The target is a Bacteroidota protein annotated as containing the C-terminal domain of the capsular polysaccharide assembling protein CapF: MKITPLDSFSRDDRGYISEYTHERTGQHLIVFSKAGAVRGGHYHKGLSPSKDPEITILLSGTCTFTWRLAGELDSQSAQVVAPARVEVPPGVWHALYADTDTSFIEMNSLDEHVADTFYEE

The starting binder is a 126-residue nanobody: QVQLQESGGGLVAAGGSLRLSCAASGNIHRIPAMGWYRQAPGKERELVASIIVGVTTKYADSVKGRFTISRDNAKNTVYLAMASLKPEDTAVYYCAALVWKRGGSLVNNPGNYDYWGQGTQVTVSS

Modelled complex:
Amino acid sequence: MKITPLDSFSRDDRGYISEYTHERTGQHLIVFSKAGAVRGGHYHKGLSPSKDPEITILLSGTCTFTWRLAGELDSQSAQVVAPARVEVPPGVWHALYADTDTSFIEMNSLDEHVADTFYEE
Amino acid sequence: QVQLQESGGGLVAAGGSLRLSCAASGNIHRIPAMGWYRQAPGKERELVASIIVGVTTKYADSVKGRFTISRDNAKNTVYLAMASLKPEDTAVYYCAALVWKRGGSLVNNPGNYDYWGQGTQVTVSS
Repeated sequence: MKITPLDSFSRDDRGYISEYTHERTGQHLIVFSKAGAVRGGHYHKGLSPSKDPEITILLSGTCTFTWRLAGELDSQSAQVVAPARVEVPPGVWHALYADTDTSFIEMNSLDEHVADTFYEE
Repeated sequence: QVQLQESGGGLVAAGGSLRLSCAASGNIHRIPAMGWYRQAPGKERELVASIIVGVTTKYADSVKGRFTISRDNAKNTVYLAMASLKPEDTAVYYCAALVWKRGGSLVNNPGNYDYWGQGTQVTVSS
């Protein structure tokens, strides 16, 4: 699990400007979550290249990521403040809790996501 | 099908402490959030504390610093440690659980909680 804050090269009373690297072409998900939403509770196996790793760009707000190796009990958590890049490797169970309203891009199509999403038993 | 069983309520003097327990059974692997709600006579049911994905905690402002929610994953049990109790904490306390849904769930809305316990009375005497 890798969390990288995105540097702002402009920050004033209007807000800020930051860059992110588009690393994948095709369809990406745009996800809006209201404060108090929880998403995920799954892991990926890397069957889709877009899940090795999964790349998320947090565009606005603050969320809490929780992660662990699939099958293990102990987890880690970190609060992520936009703008940020989050990488999730295959085999990592993860969940996202929206501390505020949040928006993010996930660099994969819905079909890629569905085909490579697994839940623990 | 998830069943929730609360225990630990009772009568306690102001300034005292109680610990509530909520044991979950059934199809429990799919529970991202559990919490405690309370309802005093003539009032709406309100959030007291919730624990989300086992590590993120939320508290009502009125209990912050006095109450602590925790989870024992091995026992599938959530606890509410209540300290410095006040007469206004008198209520029926309900345990609630939300199960994973595809696309996610909103854990702040009690209407999204799928399972509720029967409630346990907490009475704080002055």

Residues are numbered sequentially along each chain, without an antibody numbering scheme. The site lies mainly on the target's strands. In CDR3 of the binder, Gly103, Ser105 and Val107 make backbone hydrogen bonds along the target's Gly36 to Arg39 strand, while Trp100 lies beside it and reaches the target's Trp93 and Ala95. In CDR2, Ile52, Thr56 and Lys58 gather around the target's Tyr97. CDR1 touches the target's Val38 and Glu121.

All structures and binding outcomes here come from computation, not measurement. Each design is built on the current lead, initially the starting nanobody, and compared with it.

The first design is V107Q. Val107 pairs its backbone with the target's Gly36 and rests against Val38. The variant is predicted to engage the target less strongly than the current lead. No reliable pose emerges, so the reason is an inference: valine favors an extended backbone and offers a compact nonpolar surface, and glutamine is poorer at both.

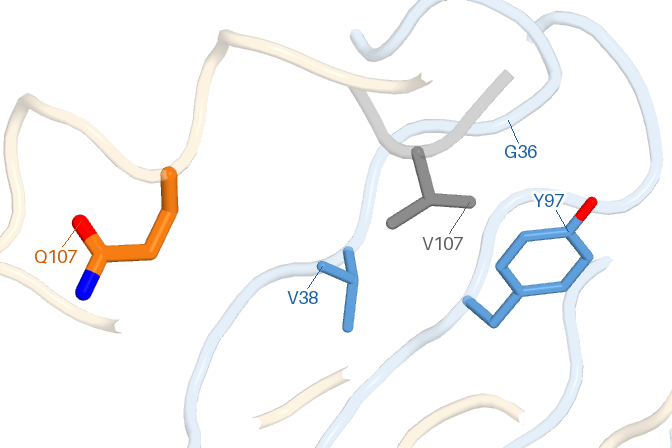
V107Q laid onto the lead's pose near the target's Gly36, Val38 and Tyr97, with the old side chain gray, the new one orange and target residues blue. In every panel, a dashed line is a polar contact in that particular model; some don't hold up in repeat predictions, and the text doesn't count them.

Next comes S105A, where serine shares a backbone hydrogen bond with the target's Val38. The change has essentially no effect on predicted binding, and the lead stays. Alanine keeps the same bond, so the serine hydroxyl appears dispensable.

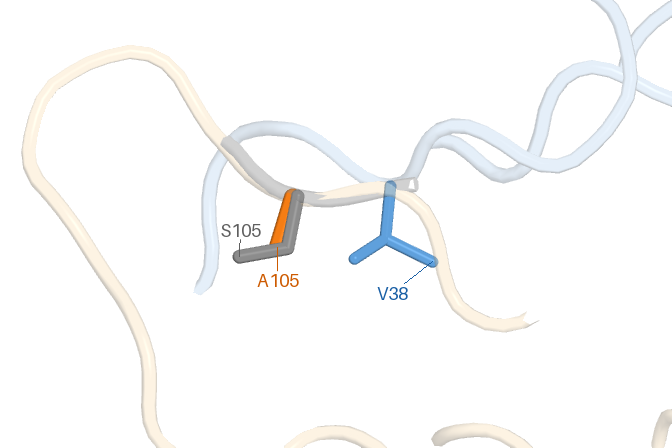
S105A beside the target's Val38.

R30H replaces a CDR1 arginine that only grazes the target's Tyr119. It is expected to leave the complex about as strong as before and is not kept. Histidine brushes the target's Glu120 instead, and neither side chain seems to contribute much in this pose.

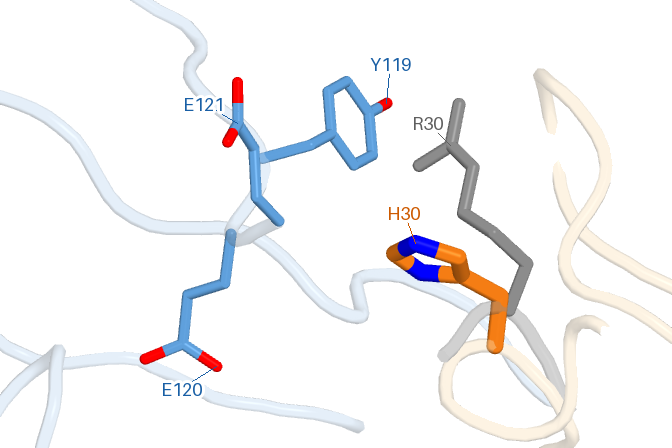
R30H with the target's Tyr119, Glu120 and Glu121.

R30L/G103Y/G104H combines that position with two in CDR3. The backbone of Gly103 hydrogen-bonds to the target's Arg39, and Gly104 skims Val38 and Arg39. The variant is modelled as a worse binder than the current lead and has no dependable pose. Rings in place of two glycines may hinder the loop's turn, though the three changes cannot be separated.

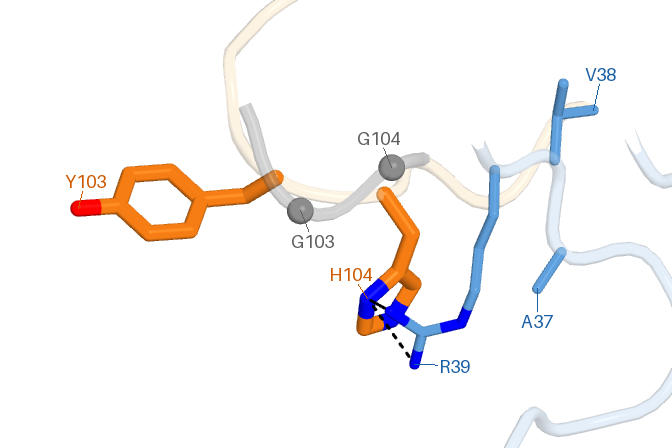
G103Y and G104H near the target's Ala37, Val38 and Arg39.

S105R returns to the serine paired with the target's Val38. This variant is computed to engage the target less strongly than the lead, and its placement is uncertain. Since alanine is tolerated, the missing hydroxyl is an unlikely cause. More probably, a long, positive side chain fits poorly near the target's Arg39.

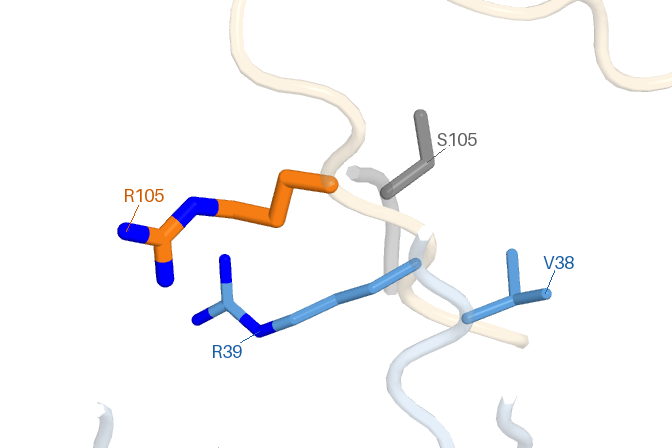
S105R laid onto the lead's pose by the target's Val38 and Arg39.

In CDR2, V53P alters a valine in faint contact with the target's Thr66, Trp93 and Ala95. The change weakens predicted binding and leaves no trustworthy pose. Proline restricts the backbone and removes its amide hydrogen, which may distort the loop.

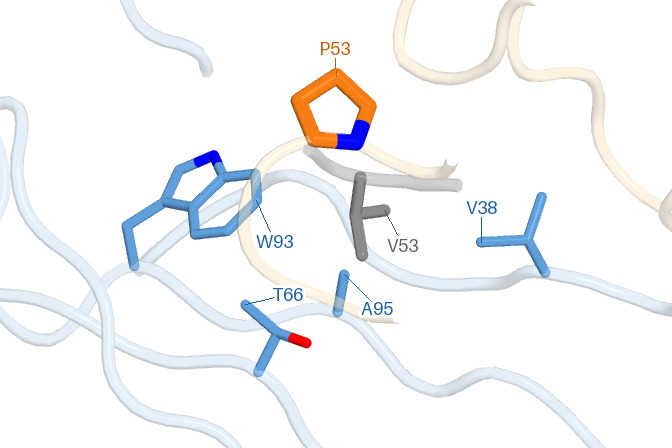
V53P laid onto the lead's pose near the target's Thr66, Trp93 and Ala95.

T56M replaces a threonine that rests on the target's Tyr97. The complex is expected to be about as strong as before, so the lead stands. Methionine reaches the target's Thr64 as well, and the binder's His29 gains a hydrogen bond. However, the binder's Pro32 and Trp100 lose contact with the target's Val38 and Ala95 respectively, which may cancel the gains.

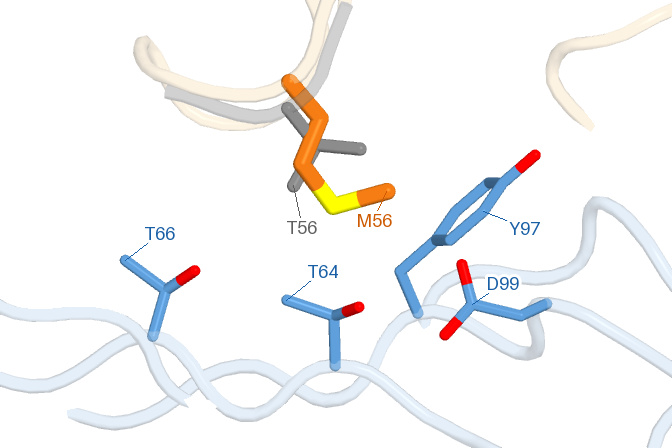
T56M with the target's Thr64, Thr66 and Tyr97.

V53I adds one carbon to the valine hovering over the target's Thr66, Trp93 and Ala95. The variant is predicted to be a better binder and becomes the current lead. Isoleucine packs against the target's Val38, Thr66, Ala95, Leu96 and Tyr97, and the binder's Val55 now meets the target's Ser77. The longer side chain probably fills a largely nonpolar space that valine leaves open, without proline's backbone constraint.

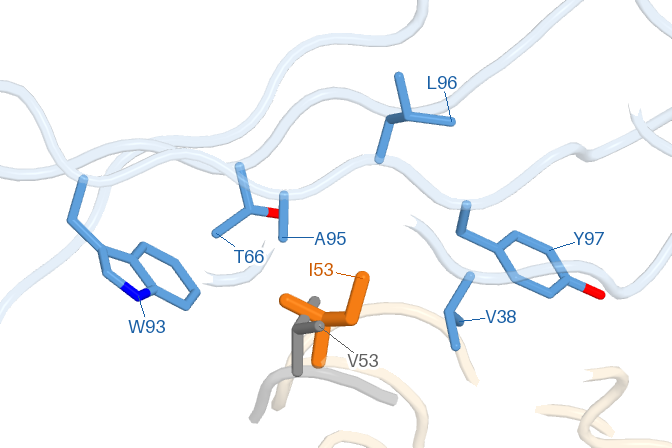
V53I among the target's Val38, Thr66, Ala95, Leu96 and Tyr97.

L106Q/V107Q changes two CDR3 neighbors. Leu106 lies against the target's Lys34, Gly36 and Ala37, while Val107 bonds to Gly36 and covers Val38. The variant is modelled as engaging the target far less strongly than the lead, with no credible pose. V107Q is already unfavorable alone, so this says little about glutamine at 106.

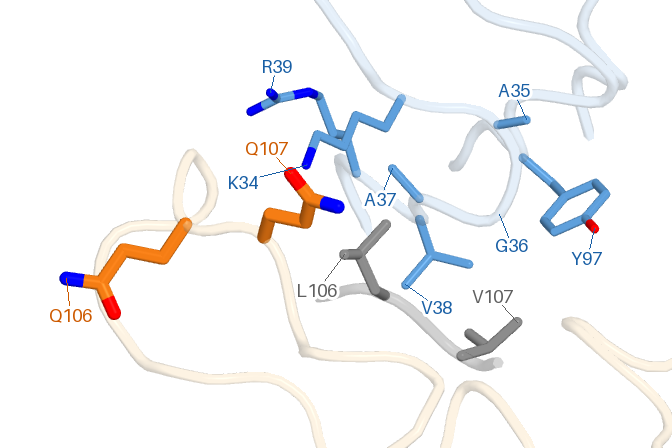
L106Q and V107Q laid onto the lead's pose along the target's Lys34 to Arg39.

T56V/N108V replaces the threonine on the target's Tyr97 and a CDR3 asparagine that scarcely reaches Ala35. The pair improves predicted binding and is carried forward. Val56 contacts the target's Thr64 and Tyr97, and Val108 makes a backbone hydrogen bond with its Gly36. The pose shifts: the binder's framework residue Asn73 bonds to the target's Leu73 and Asp74, while the binder's Gly103 loses its bond to Arg39. Valine's preference for strands may help, but neither change can be credited alone. Reaching Thr64 is probably not enough, since methionine does that too.

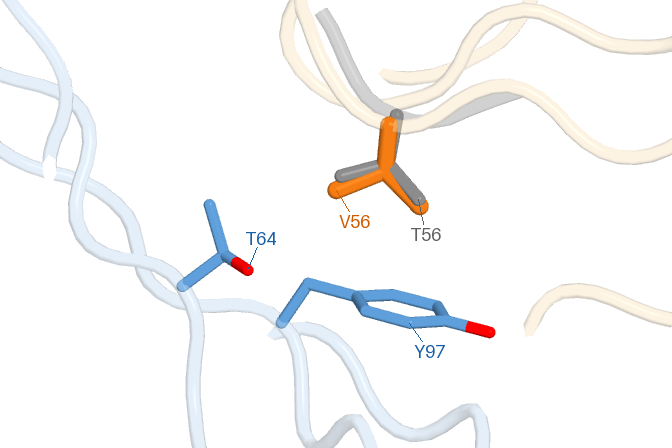
T56V against the target's Thr64 and Tyr97.

S105G removes a side chain that, in the shifted pose, only brushes the target's Val38 and Arg39. It is expected to leave the complex essentially unchanged and is not adopted. Glycine makes equally faint contact, again suggesting that this position needs little side chain.

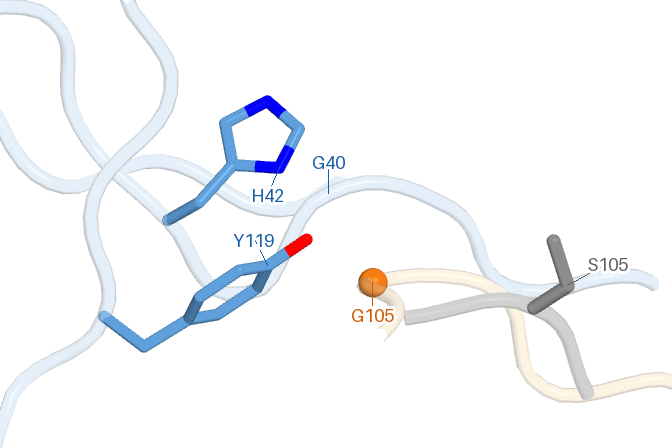
S105G, with the old binder laid onto the new pose, near the target's Gly40, His42 and Tyr119.

H29R/P32A/W100F spans CDR1 and CDR3. His29 now rests on the target's Leu73, Pro32 has no stable contact, and Trp100 covers the target's Val38, Gly40, Gly41 and Ala95. The variant is computed to be a better binder and takes over as lead. Phe100 keeps those contacts and adds the target's Trp93, while Ala32 stays clear. Arg29 bonds to the backbone of the target's Gly71 and lies against Glu120, though it also approaches the like-charged Arg68. The binder's Asn73 loses both its bonds. The gain could come from a better-fitting ring, from arginine meeting an acidic region, or from a freer CDR1 backbone.

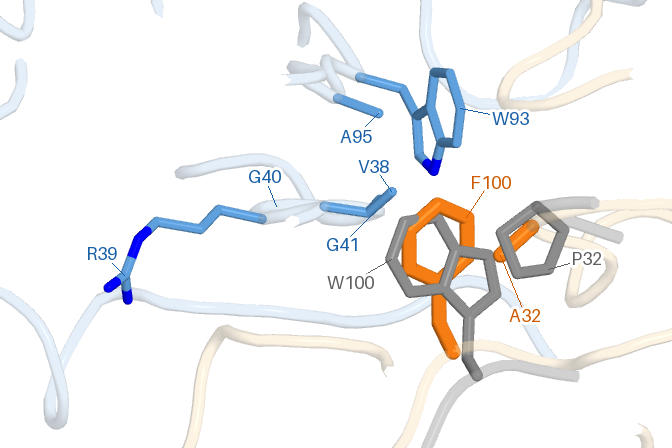
W100F and P32A, shown with the target's Val38, Gly40, Gly41, Trp93 and Ala95.

L106N replaces a leucine that by now just skims the target's Val38. The variant is predicted to engage the target more strongly and becomes the current lead. Asparagine hydrogen-bonds to the backbone of the target's Ala35 and nestles against Gly36 and Ala37. The binder's Gly103 regains its bond to Arg39, and its Arg30 and Val55 settle on the target's Tyr119 and Thr66, although Ile53 loses a backbone bond to Thr66. A short amide probably suits this spot because small target residues leave their backbone accessible.

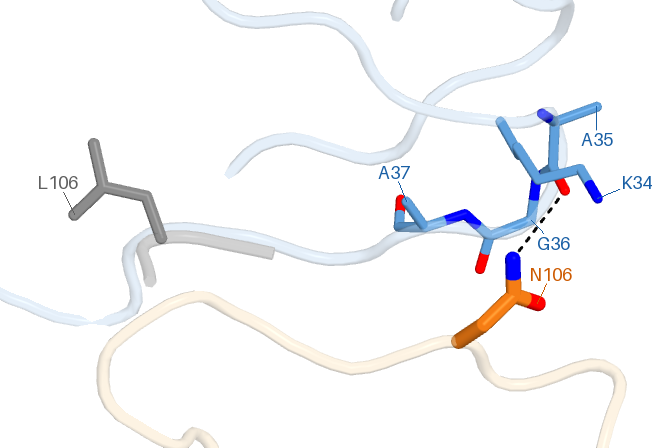
L106N, with the old binder laid onto the new pose, along the target's Lys34 to Ala37.

G103T/G104P replaces the glycine bonded to the target's Arg39 and its lightly touching neighbor. The pair weakens predicted binding. The pose moves, leaving Thr103 grazing the target's Tyr119 and Pro104 against its Val114. New hydrogen bonds form elsewhere, but the one from position 103 to Arg39 goes, as does CDR2 packing on the target's Thr66. The stiffer loop probably cannot follow its former path.

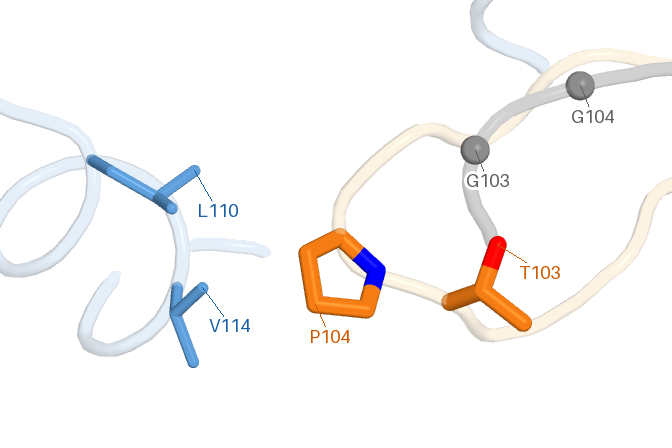
G103T and G104P, with the old binder laid onto the new pose, near the target's Leu110 and Val114.

F100I/G103Q/G104W changes the same glycines along with the phenylalanine on the target's Gly40, Gly41, Trp93 and Ala95. It is expected to weaken the complex greatly. Ile100 touches only the target's Gly41 and Tyr119, Gln103 lacks the Arg39 bond, and Trp104 meets the target's Leu110. The binder's Arg30 and Arg102 gain salt bridges to Glu121, but these apparently cannot offset the losses, which include CDR2 packing on Thr64 and Thr66. Losing the ring and losing the glycines may both matter.

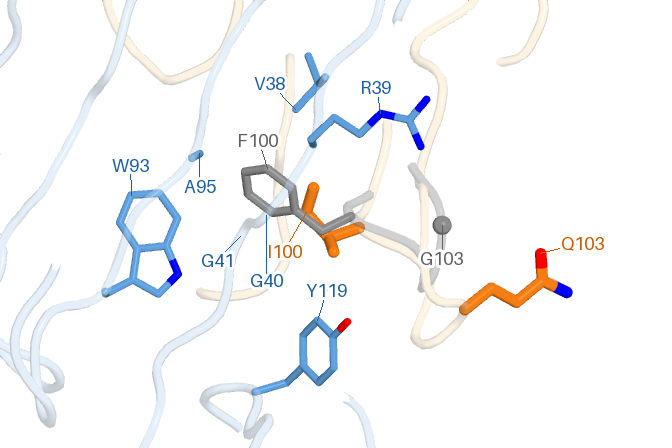
F100I and G103Q with the target's Arg39, Gly41, Trp93, Ala95 and Tyr119.

V55D/V107T makes two valines polar. Val55 sits on the target's Thr66 and Ser77, and Val107 still bonds to Gly36 and covers Val38. The variant is modelled as a far worse binder than the lead. In a displaced pose, Asp55 has no lasting contact, Thr107 hardly touches the target's Ala37, and the binder's Ile53 leaves Thr64, Leu96 and Tyr97. Burying aspartate's charge is likely costly. Threonine resembles valine in shape, so nonpolar character may matter at 107, though this pair cannot establish that.

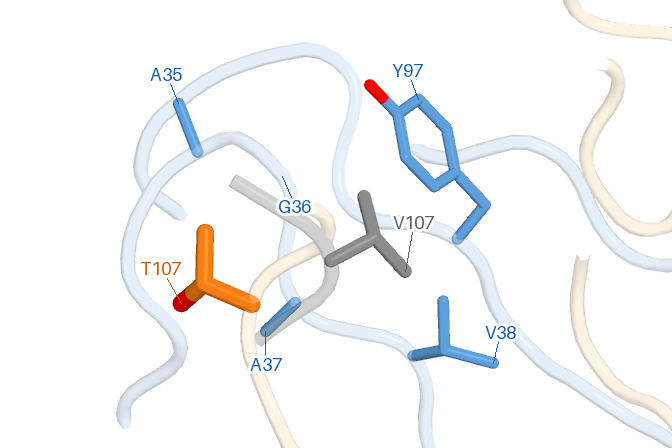
V107T near the target's Gly36, Ala37 and Val38.

G103N/S105D alters two residues whose backbones bond to the target's Arg39 and Val38, respectively. The variant is computed to engage the target less strongly than the lead. Both bonds disappear: Asn103 bonds to the target's Tyr119 instead, and Asp105 finds no steady partner. The binder's Asn106 also loses its bond to Ala35. Either change could be pulling CDR3 off the strand.

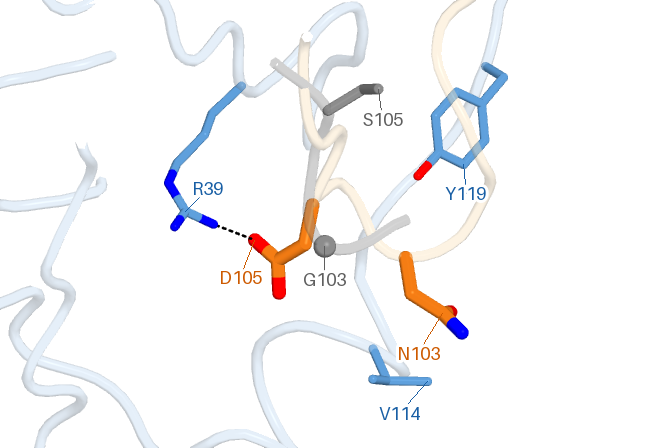
G103N and S105D, with the old binder laid onto the new pose, near the target's Arg39, Val114 and Tyr119.

The best design overall carries H29R/P32A/V53I/T56V/W100F/L106N/N108V. It is predicted to bind far better than the starting nanobody, and its interface is modelled with confidence. Its sequence is: QVQLQESGGGLVAAGGSLRLSCAASGNIRRIAAMGWYRQAPGKERELVASIIIGVVTKYADSVKGRFTISRDNAKNTVYLAMASLKPEDTAVYYCAALVFKRGGSNVVNPGNYDYWGQGTQVTVSS

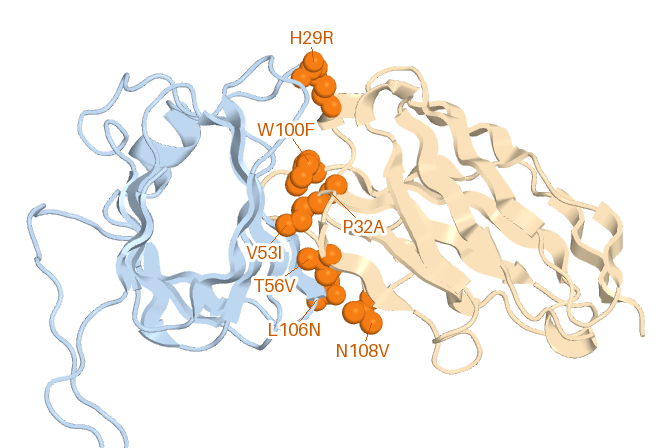
The whole final complex, with the target pale blue, the binder pale orange and side chains that differ from the start as orange spheres.

For this target, the predictions favor a CDR3 that follows the Ala35 to Arg39 stretch through hydrogen bonds. That means glycines at binder positions 103 and 104, a small residue at 105, asparagine at 106 and valine at 107. An aromatic ring at 100 suits the surface formed by the target's Gly40, Gly41, Trp93 and Ala95.

They also favor branched nonpolar side chains in CDR2, over the target's Thr64, Thr66 and Tyr97. Isoleucine at 53 has the clearest support, with valines at 55 and 56 beside it. At the rim, the binder's Arg29 forms a salt bridge with the target's Glu120 in the final model, although it, like Ala32, Val56, Phe100 and Val108, enters only alongside other changes.

The predictions argue against proline at 53, arginine at 105 and glutamine at 107. From combined changes, they also disfavor replacing the two glycines, losing the ring at 100, or placing aspartate at 55 or 105. New contacts at the edges appear to be a poor trade for the strand pairing and the CDR2 packing.